# An antibody Fv against lumazine synthase

The target is 6,7-dimethyl-8-ribityllumazine synthase, an enzyme of riboflavin biosynthesis.

Target sequence: MVLMVNLGFVIAEFNRDITYMMEKVAEEHAEFLGATVKYKIVVPGVFDMPLAVKKLLEKDDVDAVVTIGCVIEGETEHDEIVVHNAARKIADLALQYDKPVTLGISGPGMTRLQAQERVDYGKRAVEAAVKMVKRLKALEE

Starting Fv: VH: QVQLVQSGAEVKKPGSSVKVSCKASGYTFNFYIISWVRQAPGQGLEWIGGINVKTDVTNYNAKFQGRVTITVDKSTTTAYMELSSLRSEDTAVYFCAREPFSIPIEGMDVWGQGTTVTVSS VL: DIQMTQSPSSLSASVGDRVTITCKASQSIYSYLAWYQQKPGKAPKFLIYAASSLQSGVPDRFSGSGSGTDFTLTISSLQPEDFATYFCQQSDSYPLTFGQGTKLEIK

The two are predicted to dock like this:
């Protein structure tokens, strides 16, 4: 039996210079793992991710969703609350649709330099997503 | 029979490069990652990097980034690992191994016989 | 990087003994753990994947258990061909990392 993993990406436009690098590192790692990035959606910011995640999870040809975002300290008021609320809603969506959704979100509370040094968060989120799909498929055996 | 057959032992001077080959047979080459792992004398195993044969995308251990290049020739079902700027601490047995990505098995299920690389002046 | 620590570093045992080797990860790797057997001058041989699943052709005297950070390889009745070095390897994230090995010697 051949297992092919199809991913959807939800990418924040806020801090796009950093999220662009995160996206490219994540795509490269998906290709290394033999996964296909079927869909990408760019949203204004991390707060806007849950609806896009939901739309991708609804697709029959999406096995998991990877979120990619960057929140730098001091750029928005209540940035911890924004990230926490999005992450909580995204976790609920994963359970609702019975498909993995992983968080490649740098911050909150990072400087711009720290965020630039952590573009691999997108890579790690892809790795987690692919592993979850494989693990869940193995349970059917 | 599934097997990985590696090129023969190499003796190299510091500062030079070595390129080890790994010929695969008996299975669908495109369904696997080829990884390279080394073992220095009296030491454990160290993952160097790997290549997805289908996509040609590599992933390297940061320790070796900048000194290692992993490639594949699909027409001969052969993977290669080239390590440059050799030092005496690079003396080791170098293994290739396959990792499945198209089935839900995780690990290196088939290994080459190993290639001894000795770096000495 | 995830560090893998094996215990013990070596042990001596007799044919027929029950042997247990442990492996500890520096962070949770869930059940993404493999075990390998290596004899002198040979490549590692794949024994167990996913912490507890036996690879095809591996005798059922070998078993694996654990999840999270603590894992165990057990050989229920040691045979002469089982004297070797055993390695654990996490497959949770790249870079892949191995335990330092446990050498199992004949008493």
């Amino acid at each position: 039996m051949v297992l092919m993993v199809n991913l959807g990406f939800v990418i924040a436009e806020f801090n796009r210079d950093i999220t662009y690098m995160m996206e490219k590192v994540a795509e490269e790692h998906a290709e290394f793992l033999g996964a296909t990035v079927k869909y990408k959606i760019v949203v204004p910011g991390v707060f806007d991710m849950p609806l896009a995640v939901k739309k991708l999870l609804e697709k029959d040809d999406v096995d998991a969703v990877v979120t990619i975002g960057c929140v730098i300290e001091g750029e928005t008021e209540h940035d911890e609350i924004v990230v926490h609320n999005a992450a909580r809603k995204i976790a609920d969506l994963a359970l609702q649709y019975d498909k993995p959704v992983t968080l490649g979100i740098s911050g909150p509370g990072m400087t711009r330099l720290q965020a630039q040094e952590r573009v691999d968060y997108g890579k790690r989120a892809v790795e987690a997503a692919v592993k979850m799909v494989k693990r869940l498929k193995a349970l059917e055996e | 029979q599934v097997q990985l057959v590696q090129s023969g032992a190499e003796v190299k001077k510091p500062g030079s490069s070595v390129k080890v080959s790994c010929k695969a047979s008996g299975y669908t080459f495109n369904f696997y990652i080829i990884s390279w792992v080394r073992q220095a004398p009296g030491q454990g195993l160290e993952w160097i990097g790997g290549i997805n044969v289908k996509t040609d995308v590599t992933n390297y251990n940061a320790k070796f980034q900048g000194r290692v290049t992993i490639t594949v020739d699909k027409s001969t079902t052969t993977a290669y690992m080239e390590l440059s700027s050799l030092r005496s601490e690079d003396t080791a047995v170098y293994f290739c191994a396959r990792e499945p990505f198209s089935i839900p098995i995780e690990g290196m299920d088939v290994w080459g016989q190993g290639t001894t690389v000795t770096v000495s002046s | 990087d995830i560090q893998m620590t094996q215990s013990p570093s070596s042990l001596s045992a007799s044919v027929g003994d029950r042997v247990t080797i442990t492996c500890k990860a520096s962070q949770s790797i869930y059940s993404y753990l493999a075990w390998y057997q290596q004899k002198p001058g040979k490549a590692p041989k794949f024994l167990i994947y996913a912490a507890s699943s036996l690879q095809s052709g591996v005798p059922d005297r070998f078993s694996g258990s654990g999840s999270g950070t603590d894992f165990t390889l057990t050989i229920s009745s040691l045979q002469p061909e089982d004297f070797a070095t055993y390695f654990c390897q996490q497959s949770d994230s790249y870079p892949l990392t191995f335990g330092q090995g446990t050498k199992l010697e004949i008493k």

The site spans the target's N-terminal residues, Met1 to Leu3, and two helices. One helix presents Glu28, Glu31, Phe32 and Leu33. The other carries Glu127 and Val130, followed by the basic Lys131, Lys134 and Arg135.

At the start, heavy CDR-H1 and CDR-H2 gather around target Phe32, CDR-H3 reaches target Leu3, and the light chain meets both helices. Numbering is sequential along each chain, and binder residues are always marked heavy or light. All structures and effects here are inferred from computational prediction rather than measured. Each round is compared with the baseline, the best design up to that point.

## The light-chain rim and CDR-H3

Round 1. Light Ser31Gln + Asp92Ile is likely to be strongly detrimental to binding, relative to the starting design. Light Ser31 in CDR-L1 has no consistent partner, and light Asp92 in CDR-L3 only grazes target Glu127 and Lys131. The variant cannot be placed reliably on the target. Losing an acid beside a basic helix may be the cost, though the two swaps cannot be separated. Both are dropped.

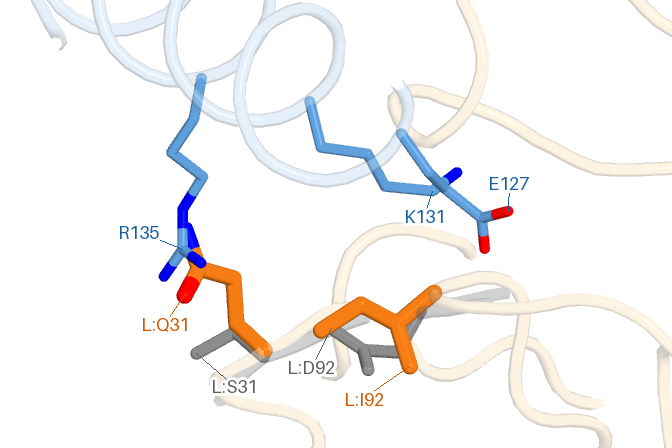
Light Ser31Gln + Asp92Ile laid onto the earlier pose near target Glu127, Lys131 and Arg135, with old side chains gray, new ones orange and target residues blue. Here and below, any dashes link polar atoms that lie close in one sampled model; the text follows the consensus of the predictions, so the two can differ.

Round 2. With heavy Pro100Ile + Ile103Val, both in CDR-H3, the binder is expected to bind more tightly. Heavy Pro100 makes no lasting contact, while its isoleucine replacement brushes target Met1. Heavy Ile103 skims target Met1 and Leu3, whereas the smaller valine rests against target Lys134 and Ala138.

Nearby, heavy Phe31 and Tyr32 gain contact with target Met1, and heavy Ile33 with target Val2. Heavy Asn52 loses its hydrogen bond to the target Glu31 backbone, and heavy Phe101 leaves target Gly34. Removing a rigid proline and trimming a side chain may together let the loop reseat. The pair becomes the baseline.

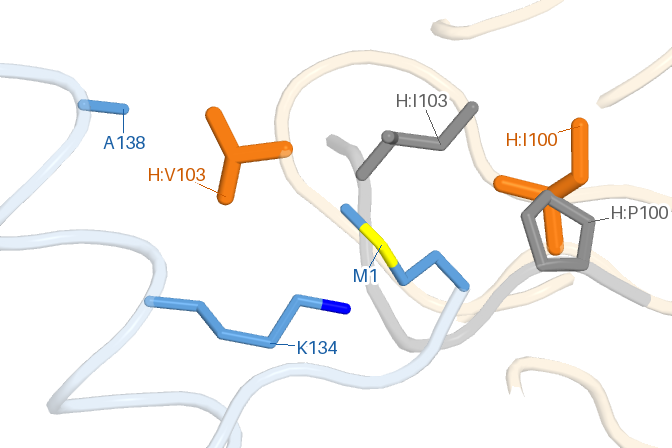
Heavy Pro100Ile + Ile103Val near target Met1, Lys134 and Ala138, with the old binder laid onto the new pose.

Round 3. In the computational screen, heavy Thr58Met + Phe101Gln is predicted to leave binding about unchanged. Heavy position 58 in CDR-H2 only grazes target Phe32 with either side chain. Heavy Phe101 nestles among target Val2, Leu33, Val130 and Lys134, while the polar glutamine just reaches Leu33 and Lys134. Several contacts with the target's N-terminus also go, and heavy Val103 gains target Arg135. The contacts do not explain why so much lost packing costs so little. The baseline stays.

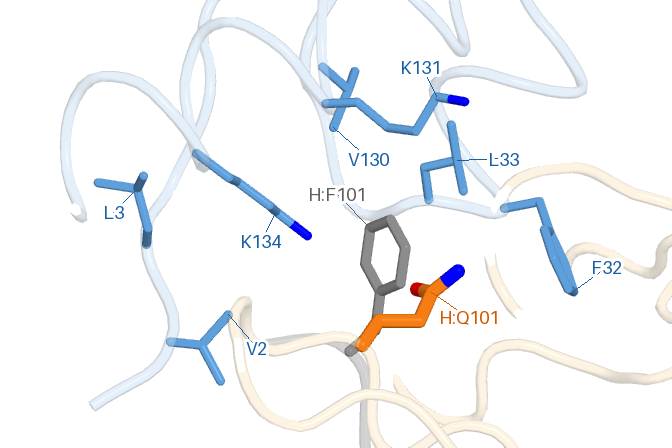
Heavy Phe101Gln among target Val2, Leu3, Phe32, Leu33, Val130, Lys131 and Lys134.

Round 4. The swap is light Asp92Tyr, and the predicted hold on the target is far looser. In this baseline, light Asp92 forms a salt bridge with target Arg135 and a backbone hydrogen bond to target Lys131. The variant has no dependable binding mode. This single swap suggests that a bulky, neutral ring cannot stand in for the carboxylate, which also fits round 1. The aspartate stays.

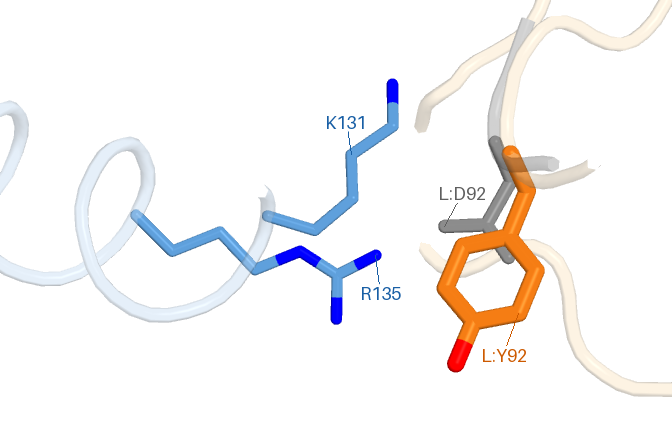
Light Asp92Tyr laid onto the earlier pose beside target Lys131 and Arg135.

Round 5. The binder with heavy Ile100Glu + light Tyr32Val should, by prediction, bind far less avidly than the baseline. Heavy Ile100 lightly touches target Met1, and light Tyr32 in CDR-L1 lies against target Arg135 and hydrogen-bonds to it. The new contacts are unknown because the modelled complex is too uncertain. Valine lacks tyrosine's reach and hydroxyl, and glutamate brings charge near a nonpolar side chain, so either could be responsible. Neither is kept.

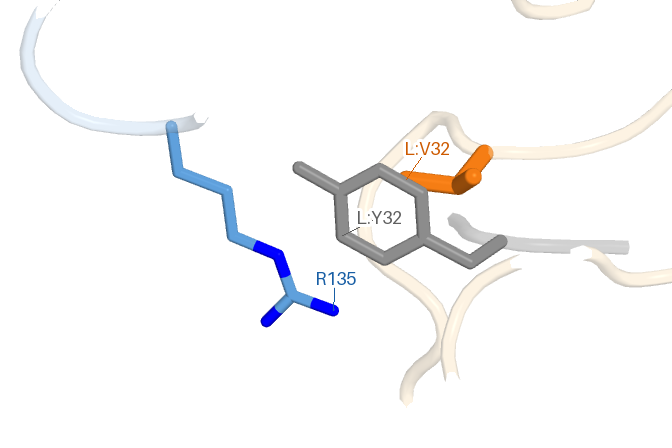
Light Tyr32Val beside target Arg135.

## CDR-L3 and the patch between the helices

Round 6. For heavy Phe101Tyr + light Tyr94Asn, modelled affinity appears much lower than the baseline's. Heavy Phe101 occupies a largely nonpolar patch, while light Tyr94 lies across target Phe32, Leu33 and Glu127, with a backbone hydrogen bond to the last. No clear docking emerges for the variant. The added hydroxyl may suit the patch poorly, or asparagine may be too small and polar to replace a ring. The baseline is unchanged.

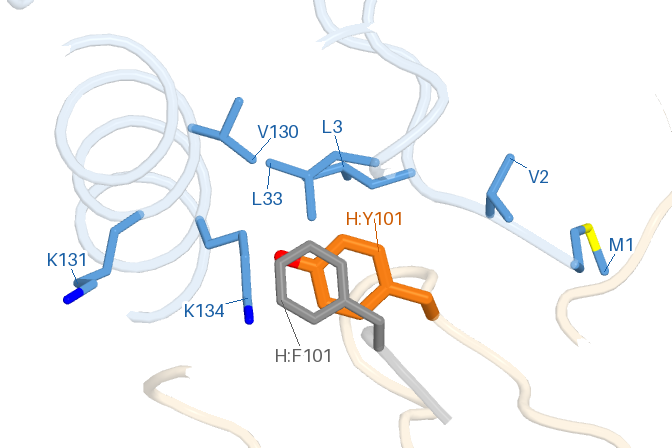
Heavy Phe101Tyr among target Met1, Val2, Leu3, Leu33, Val130, Lys131 and Lys134.

Round 7. Light Tyr94Lys alone is likely to be very damaging to binding. The aromatic ring that covers target Phe32 and Leu33 gives way to a flexible, charged chain, and the binder's placement becomes unreliable. Lysine could in principle pair with target Glu127, but broad nonpolar contact seems to matter more here. The swap is dropped.

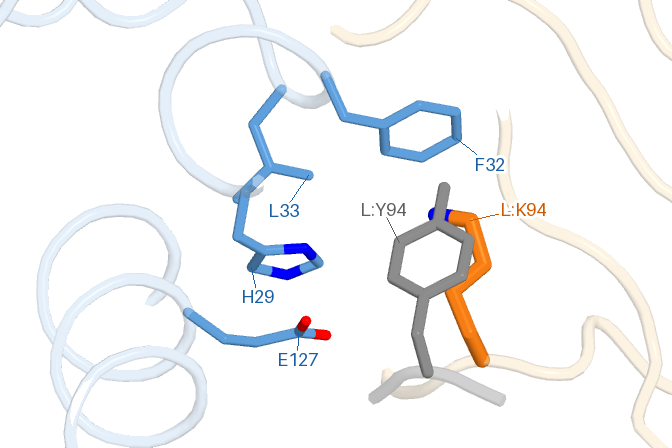
Light Tyr94Lys near target His29, Phe32, Leu33 and Glu127.

Round 8. With heavy Ile51Glu + light Tyr94Leu, the binder is expected to bind much less tightly. Heavy Ile51 in CDR-H2 hardly reaches target Phe32, which light Tyr94 contacts closely, and the variant yields no trustworthy complex. Leucine is hydrophobic but may lack the necessary flat surface. The glutamate could also disturb its own loop, so this is not a clean test of leucine. Neither swap carries forward.

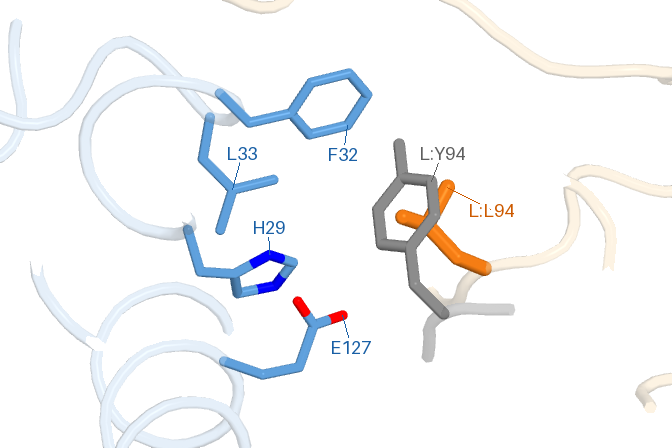
Light Tyr94Leu near target His29, Phe32, Leu33 and Glu127.

## The target's N-terminus and basic helix

Round 9. In the screen, heavy Ile100Phe is predicted to weaken binding. The isoleucine's glancing contact with target Met1 is replaced by a ring set against target Val2, and light Ser93 gains a hydrogen bond to target Lys131. However, heavy Tyr32 and Ile33 lose target Met1 and Val2, and heavy Phe101 loses its backbone pairing with target Leu3. The larger residue seems to gain contact at its neighbours' expense, and it is not retained.

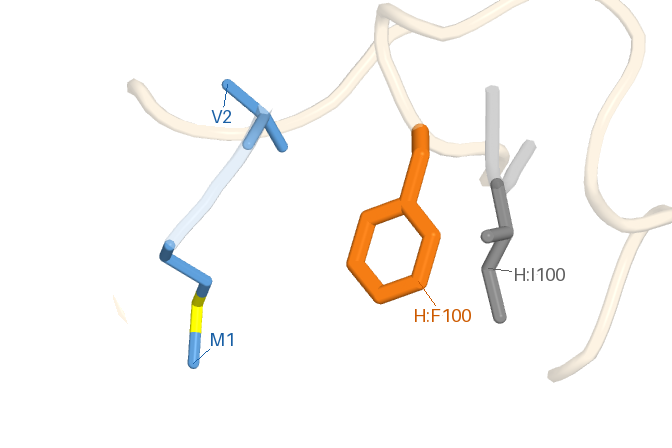
Heavy Ile100Phe beside target Met1 and Val2.

Round 10. The change is heavy Thr58Ile + light Tyr32Trp, and the computed hold is far looser. Heavy Thr58 is marginal to target Phe32, whereas light Tyr32 both contacts and hydrogen-bonds to target Arg135. The variant's position is too uncertain to read. Since heavy position 58 accepts methionine in round 3, the bulky tryptophan is the likelier cause, although it is not isolated. The baseline stands.

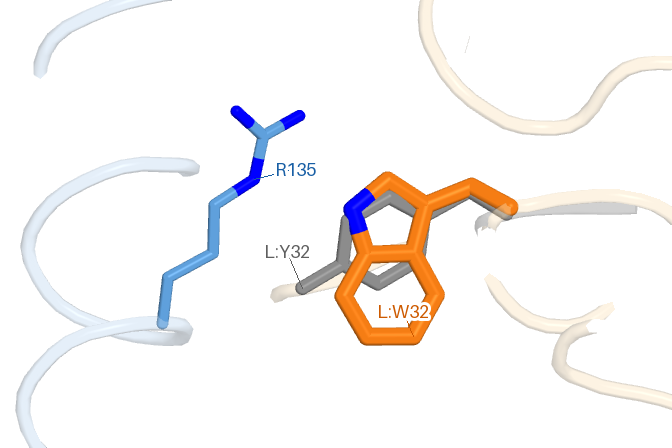
Light Tyr32Trp laid onto the earlier pose beside target Arg135.

Round 11. The binder with heavy Phe31Asp + light Tyr32Asp should, as modelled, bind more avidly than the baseline. Heavy position 31 in CDR-H1 gives up its contact with target Met1 but keeps a backbone hydrogen bond with target Val2. Light position 32 exchanges tyrosine's contacts with target Arg135 for salt bridges to both Lys131 and Arg135.

Heavy Ser102 trades a backbone bond with target Met1 for one to Lys134, and heavy Val103 gains target Leu3. Heavy Asn59 loses its bond to target Lys123, and heavy Phe101 leaves target Val2. Charge pairing, which neither valine nor tryptophan offers, plausibly explains the gain, but the credit belongs to the pair. Both swaps enter the baseline.

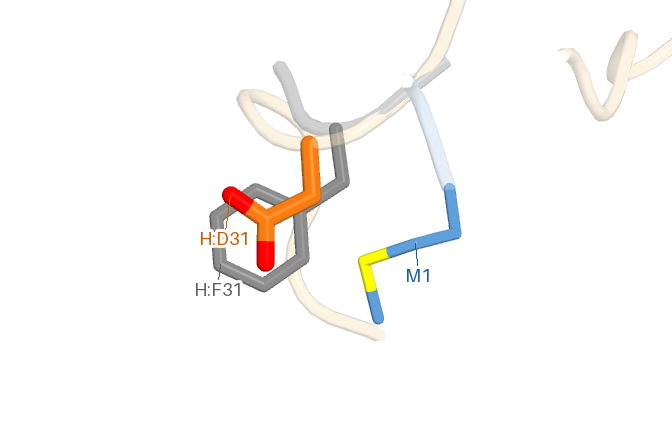
Heavy Phe31Asp beside target Met1.

Round 12. With heavy Ile100Phe on this new baseline, predicted affinity again appears lower. Where isoleucine brushes target Met1, the ring now finds no stable partner. Light Asp92 gains a backbone bond to target Lys131, but heavy Asp31, Tyr32 and Ile33 all lose contacts with target Met1 or Val2. In both backgrounds, extra bulk seems to unsettle the target's N-terminus. Isoleucine stays.

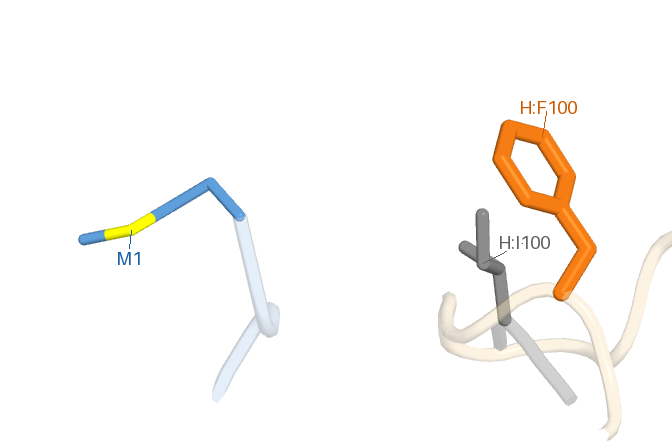
Heavy Ile100Phe beside target Met1.

## Heavy-chain contacts along the helices

Round 13. Heavy Ile33Ala + Glu106Asp is likely to harm binding severely. Heavy Ile33 in CDR-H1 spans target Val2 and Phe32, and alanine holds neither. Heavy Glu106 in CDR-H3 forms salt bridges with target Lys131 and Lys134, while the shorter aspartate pairs with target Arg135 instead. Heavy Phe101 gains a backbone bond to target Lys134, but it and heavy Asp31 and Tyr32 lose contacts at the target's N-terminus. Side-chain reach may matter at either swapped position or both. The pair is dropped.

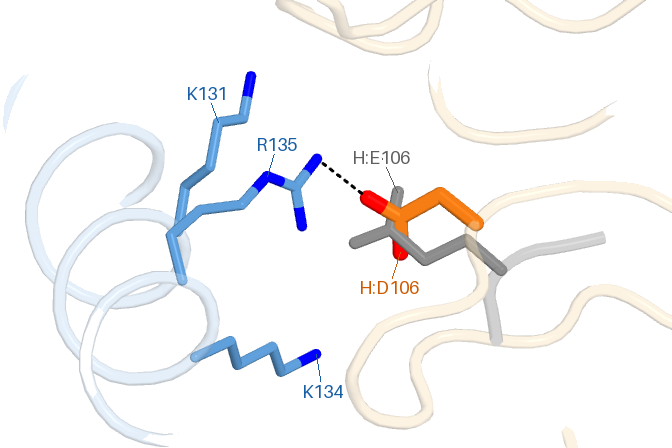
Heavy Glu106Asp near target Lys131, Lys134 and Arg135.

Round 14. With heavy Thr55Pro, the binder is expected to bind far more tightly. Heavy Thr55 in CDR-H2 hydrogen-bonds to the backbone of target Glu31, whereas proline only skims that residue, so the contacts do not account for the gain. Proline restricts the backbone and may hold the loop in a shape suited to the helix. The swap is kept.

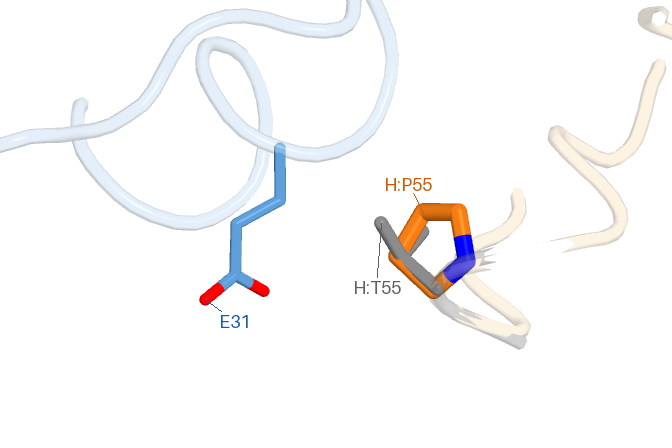
Heavy Thr55Pro beside target Glu31.

## The whole interface

The best design is that of round 14, with predicted binding far stronger than the start's. It carries heavy Phe31Asp + Thr55Pro + Pro100Ile + Ile103Val and light Tyr32Asp.

Final Fv: VH: QVQLVQSGAEVKKPGSSVKVSCKASGYTFNDYIISWVRQAPGQGLEWIGGINVKPDVTNYNAKFQGRVTITVDKSTTTAYMELSSLRSEDTAVYFCAREIFSVPIEGMDVWGQGTTVTVSS VL: DIQMTQSPSSLSASVGDRVTITCKASQSIYSDLAWYQQKPGKAPKFLIYAASSLQSGVPDRFSGSGSGTDFTLTISSLQPEDFATYFCQQSDSYPLTFGQGTKLEIK

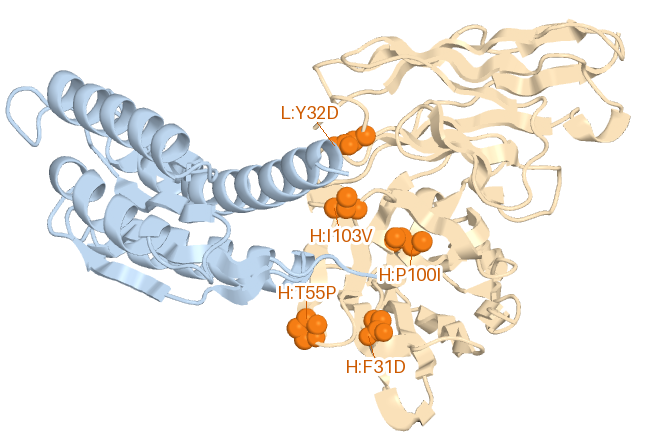
The final complex, with the target pale blue, the binder pale orange and side chains that differ from the start as orange spheres.

The predictions favor acids facing the basic helix. Light Asp32 pairs with target Lys131 and Arg135, light Asp92 with target Arg135, and heavy Glu106 with target Lys131 and Lys134. Around target Phe32 they favor nonpolar cover from light Tyr94 and heavy Ile33 and Val57, supported by heavy Asn52 and Asn59, with proline at heavy position 55.

In CDR-H3 they favor moderately sized aliphatic residues, heavy Ile100 and Val103. Heavy Phe101 packs between the helices, though glutamine is tolerated in one paired swap. Its backbone and that of heavy Asp31 hold the target's N-terminus.

The clearest swaps to avoid are phenylalanine at heavy 100, tyrosine at light 92 and lysine at light 94. Paired swaps also argue, less directly, against other replacements for the ring at light 94, valine or tryptophan at light 32, and shortening heavy Ile33 and Glu106 together.